# Mutational analysis of a minibinder against a polymer-forming cytoskeletal protein

The target is a polymer-forming cytoskeletal protein from Candidatus Pelagibacteraceae, or possibly one domain of it: MVNKTKSVLVSDVKIKGNITEKESIIIDGEIEGNINAEIVETFENSFVKGNIKSKETVIGGKLKGNIDSDSVHIKKTADVDGAIKQKTLSIEEGSLLTIKTEIKK

The starting design is a 64-residue minibinder: NPAAPGELVVVTPKVKIDDPSELNDRIRAGRRYAKELAKNGRARLRFKIELPTLTMDFELEASR

Here is the predicted structure of the unmutated complex.
Amino acid sequence: MVNKTKSVLVSDVKIKGNITEKESIIIDGEIEGNINAEIVETFENSFVKGNIKSKETVIGGKLKGNIDSDSVHIKKTADVDGAIKQKTLSIEEGSLLTIKTEIKK
Amino acid sequence: NPAAPGELVVVTPKVKIDDPSELNDRIRAGRRYAKELAKNGRARLRFKIELPTLTMDFELEASR
Repeated sequence: MVNKTKSVLVSDVKIKGNITEKESIIIDGEIEGNINAEIVETFENSFVKGNIKSKETVIGGKLKGNIDSDSVHIKKTADVDGAIKQKTLSIEEGSLLTIKTEIKK
Repeated sequence: NPAAPGELVVVTPKVKIDDPSELNDRIRAGRRYAKELAKNGRARLRFKIELPTLTMDFELEASR
């Protein structure tokens, strides 16, 4: 049985650097830098300044930077400022967006 | 970045943990250590954490 617990960075975490996750990571803290994972989910207290590269990204907090993912879902609590490259993009009503989008492939 | 005048830069050994639930406590411990190092100015602590699926390479900054 491989690791069942997801990586979680809670709301009082504030770091500057790079994160590489082979599976899933949840972010509710402040990250400045680059995040690479299969699945990235951010919660409403998060502030990501930098770039996210993943297969799936769910944004529930603040993002200033770029997303490069196959699937991107923007929750109603999100505030996104930057560029999104995606195959699919879904956006909940109520989110704050200052974005440019580009379809991959 | 090289250290600025009056700045302390510390590179810690890599931290390996097996349980993701310990991740946040290890980051908090690092921040407390950075604050101790910064008693007379500024400190940057370069910190690397490895878990079975996760690698983090980051800095913790503190100032008085």

The site is an exposed strand edge near the target's N terminus. Binder strand 3 and the loop before it pair with target K16, N18, T20 and K22 through backbone hydrogen bonds. Binder helix 1 lies along the target from T5 to V13, and helix and strand together cover the target's hydrophobic L9, V13, I15 and I19.

All structures and outcomes here are computed predictions, not laboratory measurements.

## 1. E59->F

The E59->F mutant is predicted to bind the target about as well as the starting design. Binder position 59 forms a backbone hydrogen bond with target K16 before and after the change, which probably explains why it tolerates such a different side chain. Binder E61 gains packing and a salt bridge with target K16, without a net benefit. The starting design is retained.

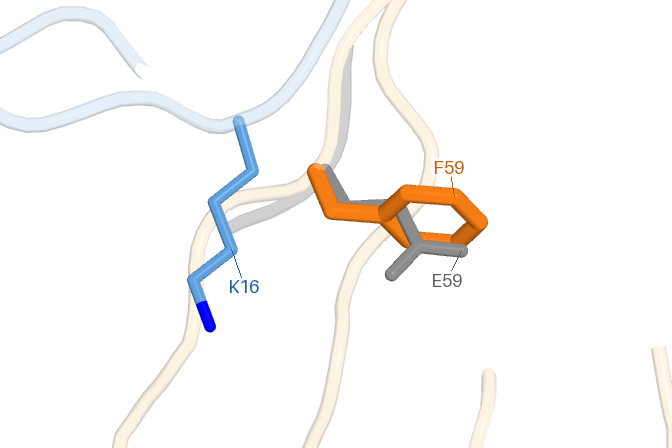
E59->F beside target K16, with the old side chain in gray, the new one in orange and the target residue in blue. Throughout, dashed lines are the polar contacts of just the one model drawn; a bond that most other predictions lack is treated as absent in the text.

## 2. P20->L, T55->N, D57->T

With P20->L, T55->N and D57->T, predicted binding worsens greatly relative to the starting design. Originally, binder P20 rests on target T5, while binder T55 and D57 pair with the backbone of target T20 and N18. The variant cannot be placed reliably on the target and is dropped. Proline often suits the start of a helix and asparagine favors strands less than threonine does, so local shape may suffer, but no mutation is tested alone.

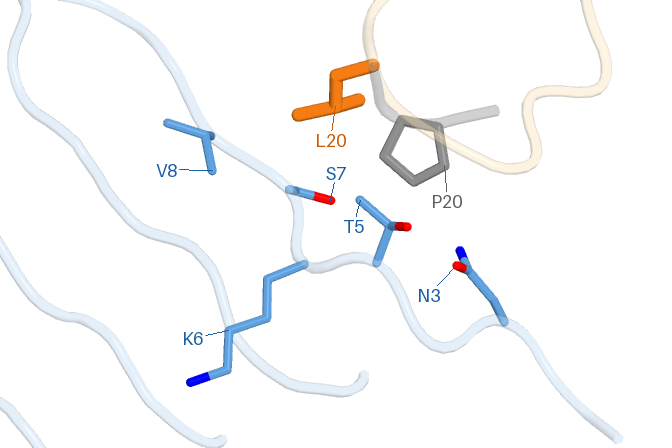
P20->L laid onto the earlier pose, near target T5, K6 and S7.

## 3. R28->Y

The prediction for R28->Y is that binding is down from the starting design. In helix 1, binder R28 forms a salt bridge with target D12. Tyrosine still reaches that aspartate, hydrogen bonding to it and packing against it, but carries no charge. The loss suggests that a neutral contact does not replace the charge pair here, and R28 is kept.

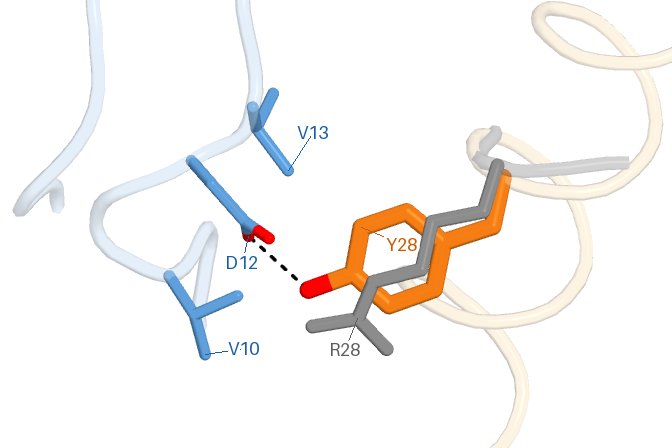
R28->Y with target V10, D12 and V13.

## 4. I27->L, M56->Q, F58->V

The computed affinity of the I27->L, M56->Q, F58->V variant is far lower than that of the starting design. All three original residues cover hydrophobic surface: binder I27 meets target V13, binder M56 meets target L9 and I19, and binder F58 meets target I15. No dependable binding mode emerges, and the variant is discarded. A polar glutamine and a much smaller valine plausibly cover this patch poorly, though their separate effects are unknown.

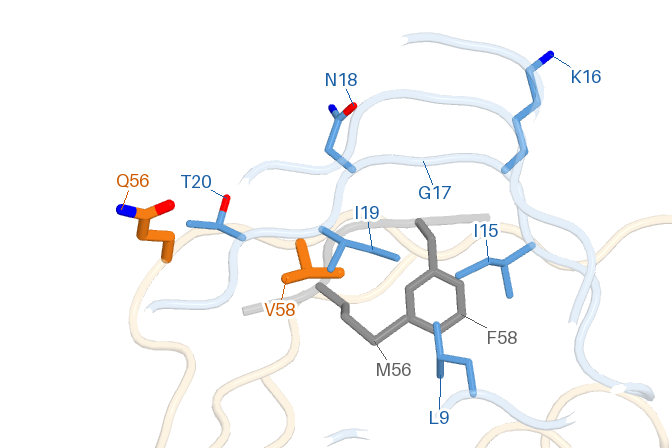
M56->Q and F58->V laid onto the earlier pose, with target L9, I15 and I19.

## 5. P20->Q, L23->A, R31->M

The P20->Q, L23->A, R31->M mutant is expected to bind far less avidly than the starting design. Before the change, binder P20 and L23 sit against target T5 and L9, respectively, and binder R31 only grazes target K14. Alanine may be too short to cover target L9, but the variant's position is uncertain and the other two mutations could contribute. None is carried forward.

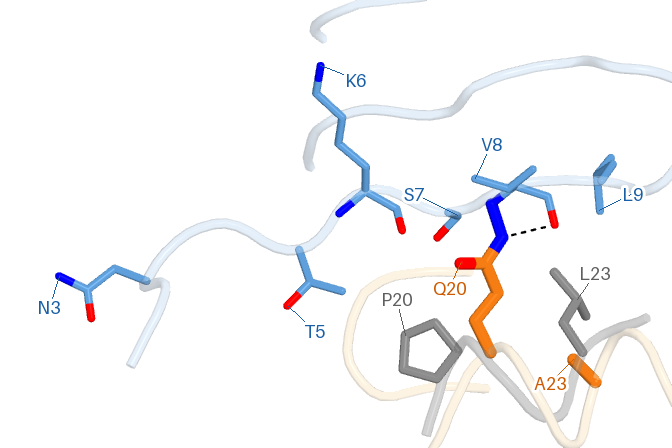
P20->Q and L23->A near target T5, V8 and L9.

## 6. L23->Y, F58->W, E59->W

With L23->Y, F58->W and E59->W, modelled binding worsens sharply against the starting design. Large aromatics replace the binder residues that pack against target L9 and I15 and pair with the backbone of target K16, and no trustworthy complex results. Because position 59 accepts phenylalanine in design 1, crowding at binder positions 23 or 58 is the likelier cause. The starting design remains the best so far.

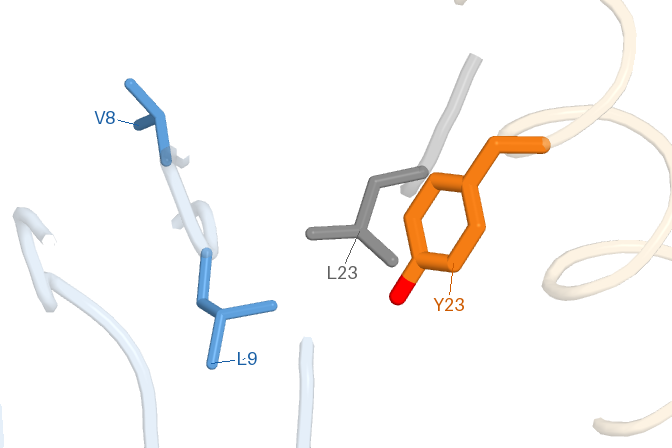
L23->Y laid onto the earlier pose, beside target V8 and L9.

## 7. L23->M, I27->V, L54->A

The prediction for L23->M, I27->V and L54->A is that binding falls far below that of the starting design. The original binder side chains lie against target L9, V13 and E21, respectively, whereas the variant has no well-defined placement. All three replacements are nonpolar and two are smaller, which suggests that size and shape matter as well as hydrophobicity. The mutations are dropped.

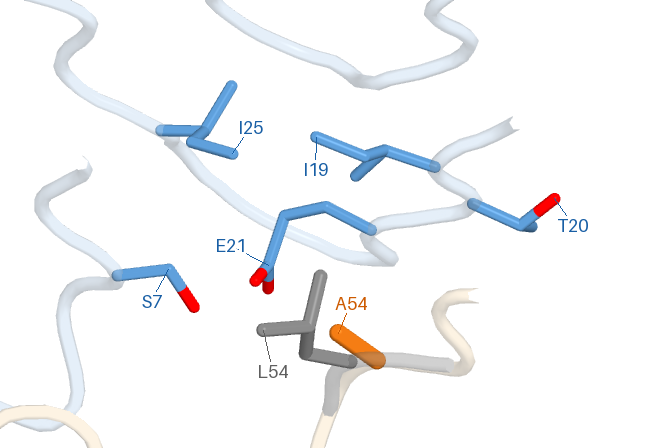
L54->A with target I19, E21 and I25.

## 8. P52->I

The predicted affinity of the P52->I variant is far lower than that of the starting design. Binder P52 lies in the loop before strand 3 and only brushes target K22, yet this one mutation leaves the complex unresolved. Direct contacts do not explain the loss. Proline restricts the backbone and may hold the loop so that neighboring binder T53 can engage target E21, K22 and E23. P52 is kept.

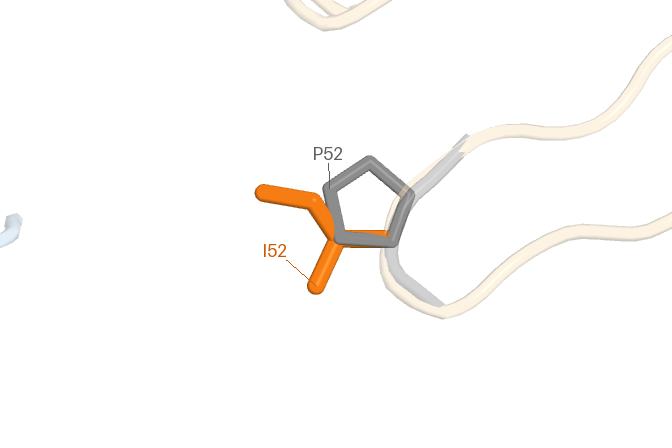
P52->I, with no target residue close enough to be drawn.

## 9. R28->T, L54->N, M56->R

The R28->T, L54->N, M56->R mutant is expected to bind much more weakly than the starting design. It gives up the arginine that pairs with target D12, the leucine against target E21 and the methionine over target L9 and I19. Its new contacts cannot be assigned with confidence. Design 3 suggests a cost for losing the salt bridge, and a charge facing hydrophobic surface probably adds to it. The variant is set aside.

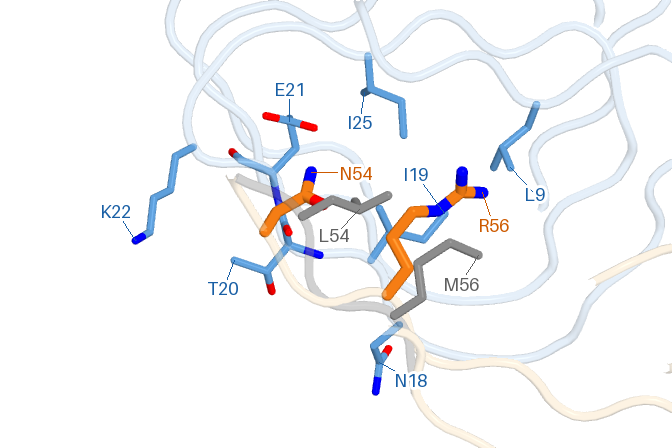
L54->N and M56->R laid onto the earlier pose, with target L9, I19 and E21.

## 10. P20->K, I27->L, D57->G

With P20->K, I27->L and D57->G, predicted binding is greatly worsened relative to the starting design. Binder P20 and I27 originally contact target T5 and V13, and binder D57 pairs with the backbone of target N18. Glycine can form the same backbone bonds, but its flexibility may destabilize the strand. With three changes and no reliable arrangement of the chains, the cause stays open, and none is retained.

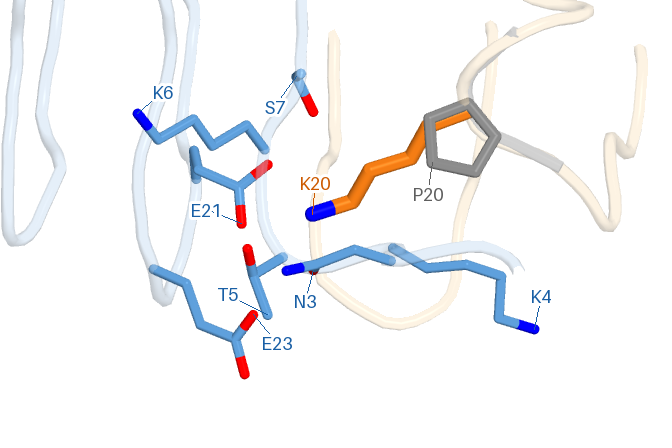
P20->K near target T5, K6, E21 and E23.

## 11. P20->Q, R28->N, M56->L

The computed result for P20->Q, R28->N and M56->L is that binding is down steeply from the starting design. The mutations affect packing against target T5, the salt bridge to target D12 and the cover over target L9 and I19. Asparagine is short and uncharged, and branched leucine may not fit where flexible methionine does. These remain inferences because the variant does not settle convincingly on the target, and it is discarded.

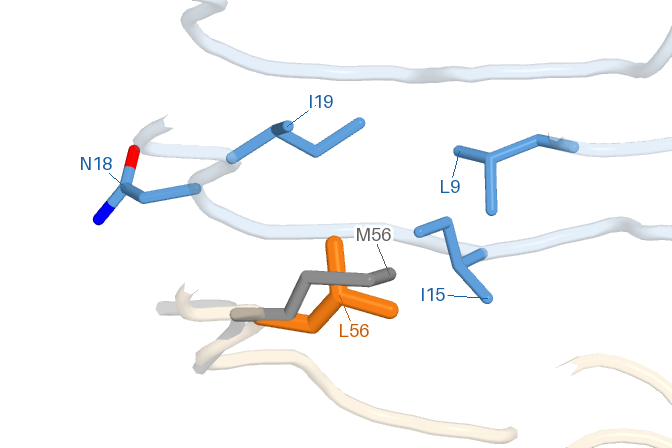
M56->L with target L9, I15 and I19.

## 12. I27->V, R28->W, L60->Q

The modelled affinity of the I27->V, R28->W, L60->Q variant is much lower than that of the starting design. Valine shortens the binder side chain against target V13, tryptophan removes the charge facing target D12, and glutamine replaces a leucine in slight contact with target K14 and I15. The resulting geometry is uncertain, but weaker packing may compound the loss of the charge pair. The starting design still stands.

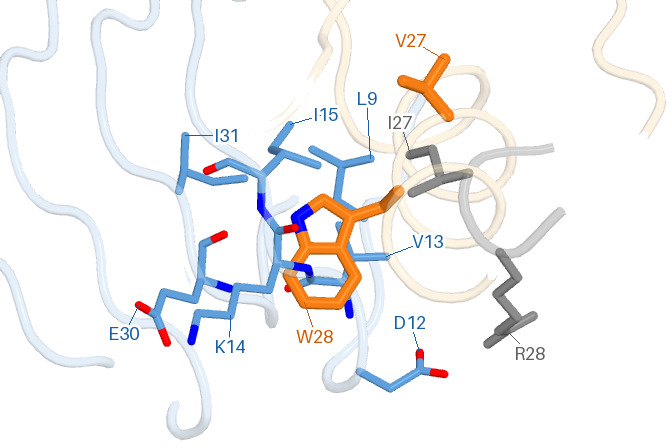
R28->W and I27->V laid onto the earlier pose, with target L9, D12 and V13.

## 13. R31->F, P52->V, F58->A

The R31->F, P52->V, F58->A mutant is predicted to bind far less tightly than the starting design. Binder R31 and P52 make only marginal contact with target K14 and K22, while binder F58 lies against target I15. The variant yields no credible complex and is dropped. Given design 8, losing the proline might be enough, and removing the aromatic ring probably uncovers target I15 as well.

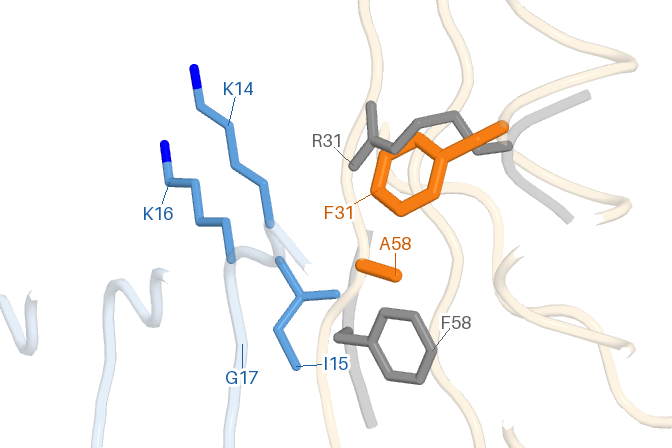
F58->A and R31->F laid onto the earlier pose, with target K14, I15 and K16.

## 14. K14->E, I17->F, T55->I

With K14->E, I17->F and T55->I in the binder, predicted binding improves over the starting design. Binder loop positions 14 and 17 have no persistent target contact before or after, and binder I55 keeps the backbone hydrogen bond to target T20. The contacts therefore do not explain the gain. Isoleucine suits a strand, and the loop changes may help the binder's own fold, but the effects cannot be separated. All three are carried forward in the best design so far.

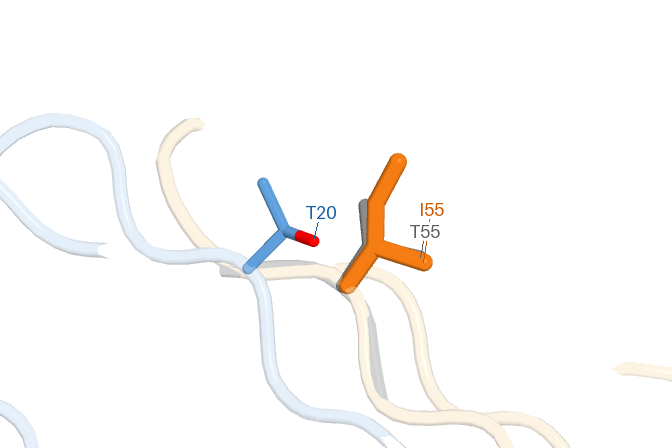
T55->I beside target T20.

## 15. F47->M

The prediction for F47->M is that binding is up from the best design so far, design 14. Binder position 47 lies in strand 2, where neither side chain makes lasting contact with the target. The gain belongs to this mutation but appears to be indirect. Flexible methionine may pack better within the binder, behind the interface. M47 is retained.

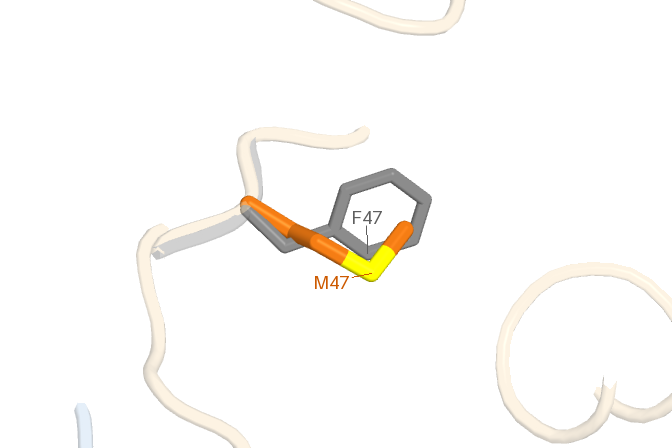
F47->M, with no target residue near enough to be shown.

## 16. E22->A, L23->A, A29->G

The expected affinity of the E22->A, L23->A, A29->G variant is far lower than that of the best design so far, design 15. Shortening binder L23 removes its contact with target L9, while binder positions 22 and 29 have no consistent target contact in either design. Binder L60 gains packing against target I15 and binder E61 a salt bridge with target K16, but these do not compensate. The missing leucine is a likely cause, in line with design 5, although glycine may also weaken helix 1. The mutations are dropped.

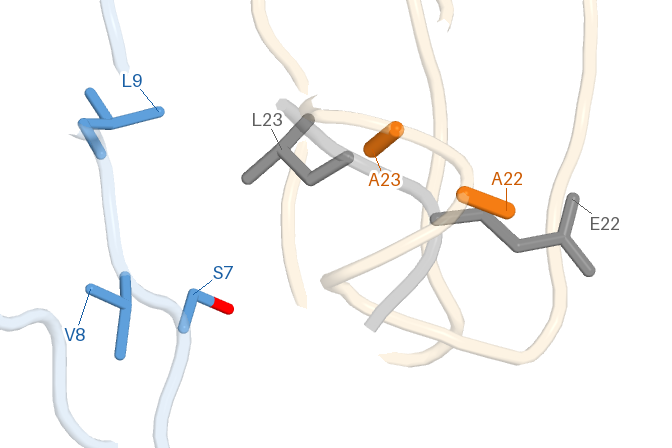
L23->A and E22->A with target S7, V8 and L9.

## 17. S21->R, R31->Q, E59->D

The S21->R, R31->Q, E59->D mutant is predicted to bind more avidly than the best design so far, still design 15. In that design, neither binder S21 nor R31 holds a stable target contact. Now binder R21 rests against target T5, and binder Q31 hydrogen bonds to the backbone of target D12 and K14. Glutamine suits exposed backbone because its amide can both donate and accept hydrogen bonds.

Binder D59 keeps the backbone pairing with target K16. Binder L60 gains packing against target I15, and binder E61 a salt bridge with target K16. Both gains also appear in design 16, so the new helix contacts are a plausible source of the improvement, though no mutation is isolated. All three are kept.

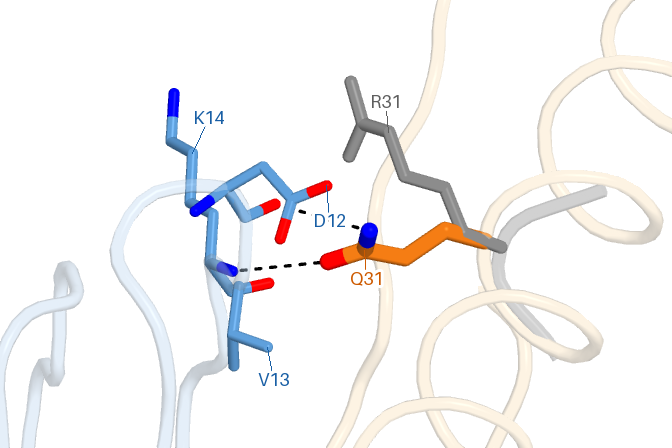
R31->Q with target D12, V13 and K14.

## The final design and what the target favors

Design 17 is the best overall and is predicted to bind far better than the starting design. It carries the binder mutations K14->E, I17->F, S21->R, R31->Q, F47->M, T55->I and E59->D.

Its sequence is: NPAAPGELVVVTPEVKFDDPRELNDRIRAGQRYAKELAKNGRARLRMKIELPTLIMDFDLEASR

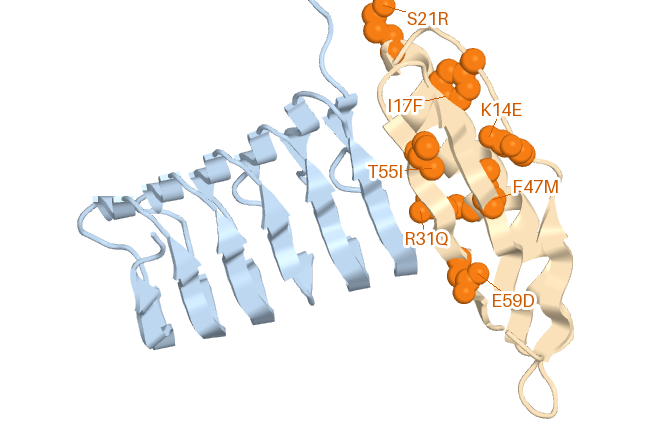
The final complex, with the target in pale blue, the binder in pale orange and the side chains that differ from the start as orange spheres.

The predictions favor a binder that pairs with the target's strand edge through the backbone of binder positions 53, 55, 57 and 59, with some freedom of side chain at 55 and 59. They favor keeping the nonpolar binder residues L23, I27, L54, M56 and F58 against target L9, V13, I15, I19 and E21, although this evidence comes entirely from combined mutations. Single mutations support a positive arginine at binder position 28 opposite target D12, proline at 52 and methionine at 47.

In helix 1, the favored design uses the amides of binder N24 and Q31 to hydrogen bond to the target backbone, with binder P20 and R21 against target T5. The predictions disfavor removing the charge at binder position 28 or replacing P52. They also disfavor combinations that shrink, enlarge or add polarity to the hydrophobic contacts, replace P20, or put glycine in the interface helix or strand.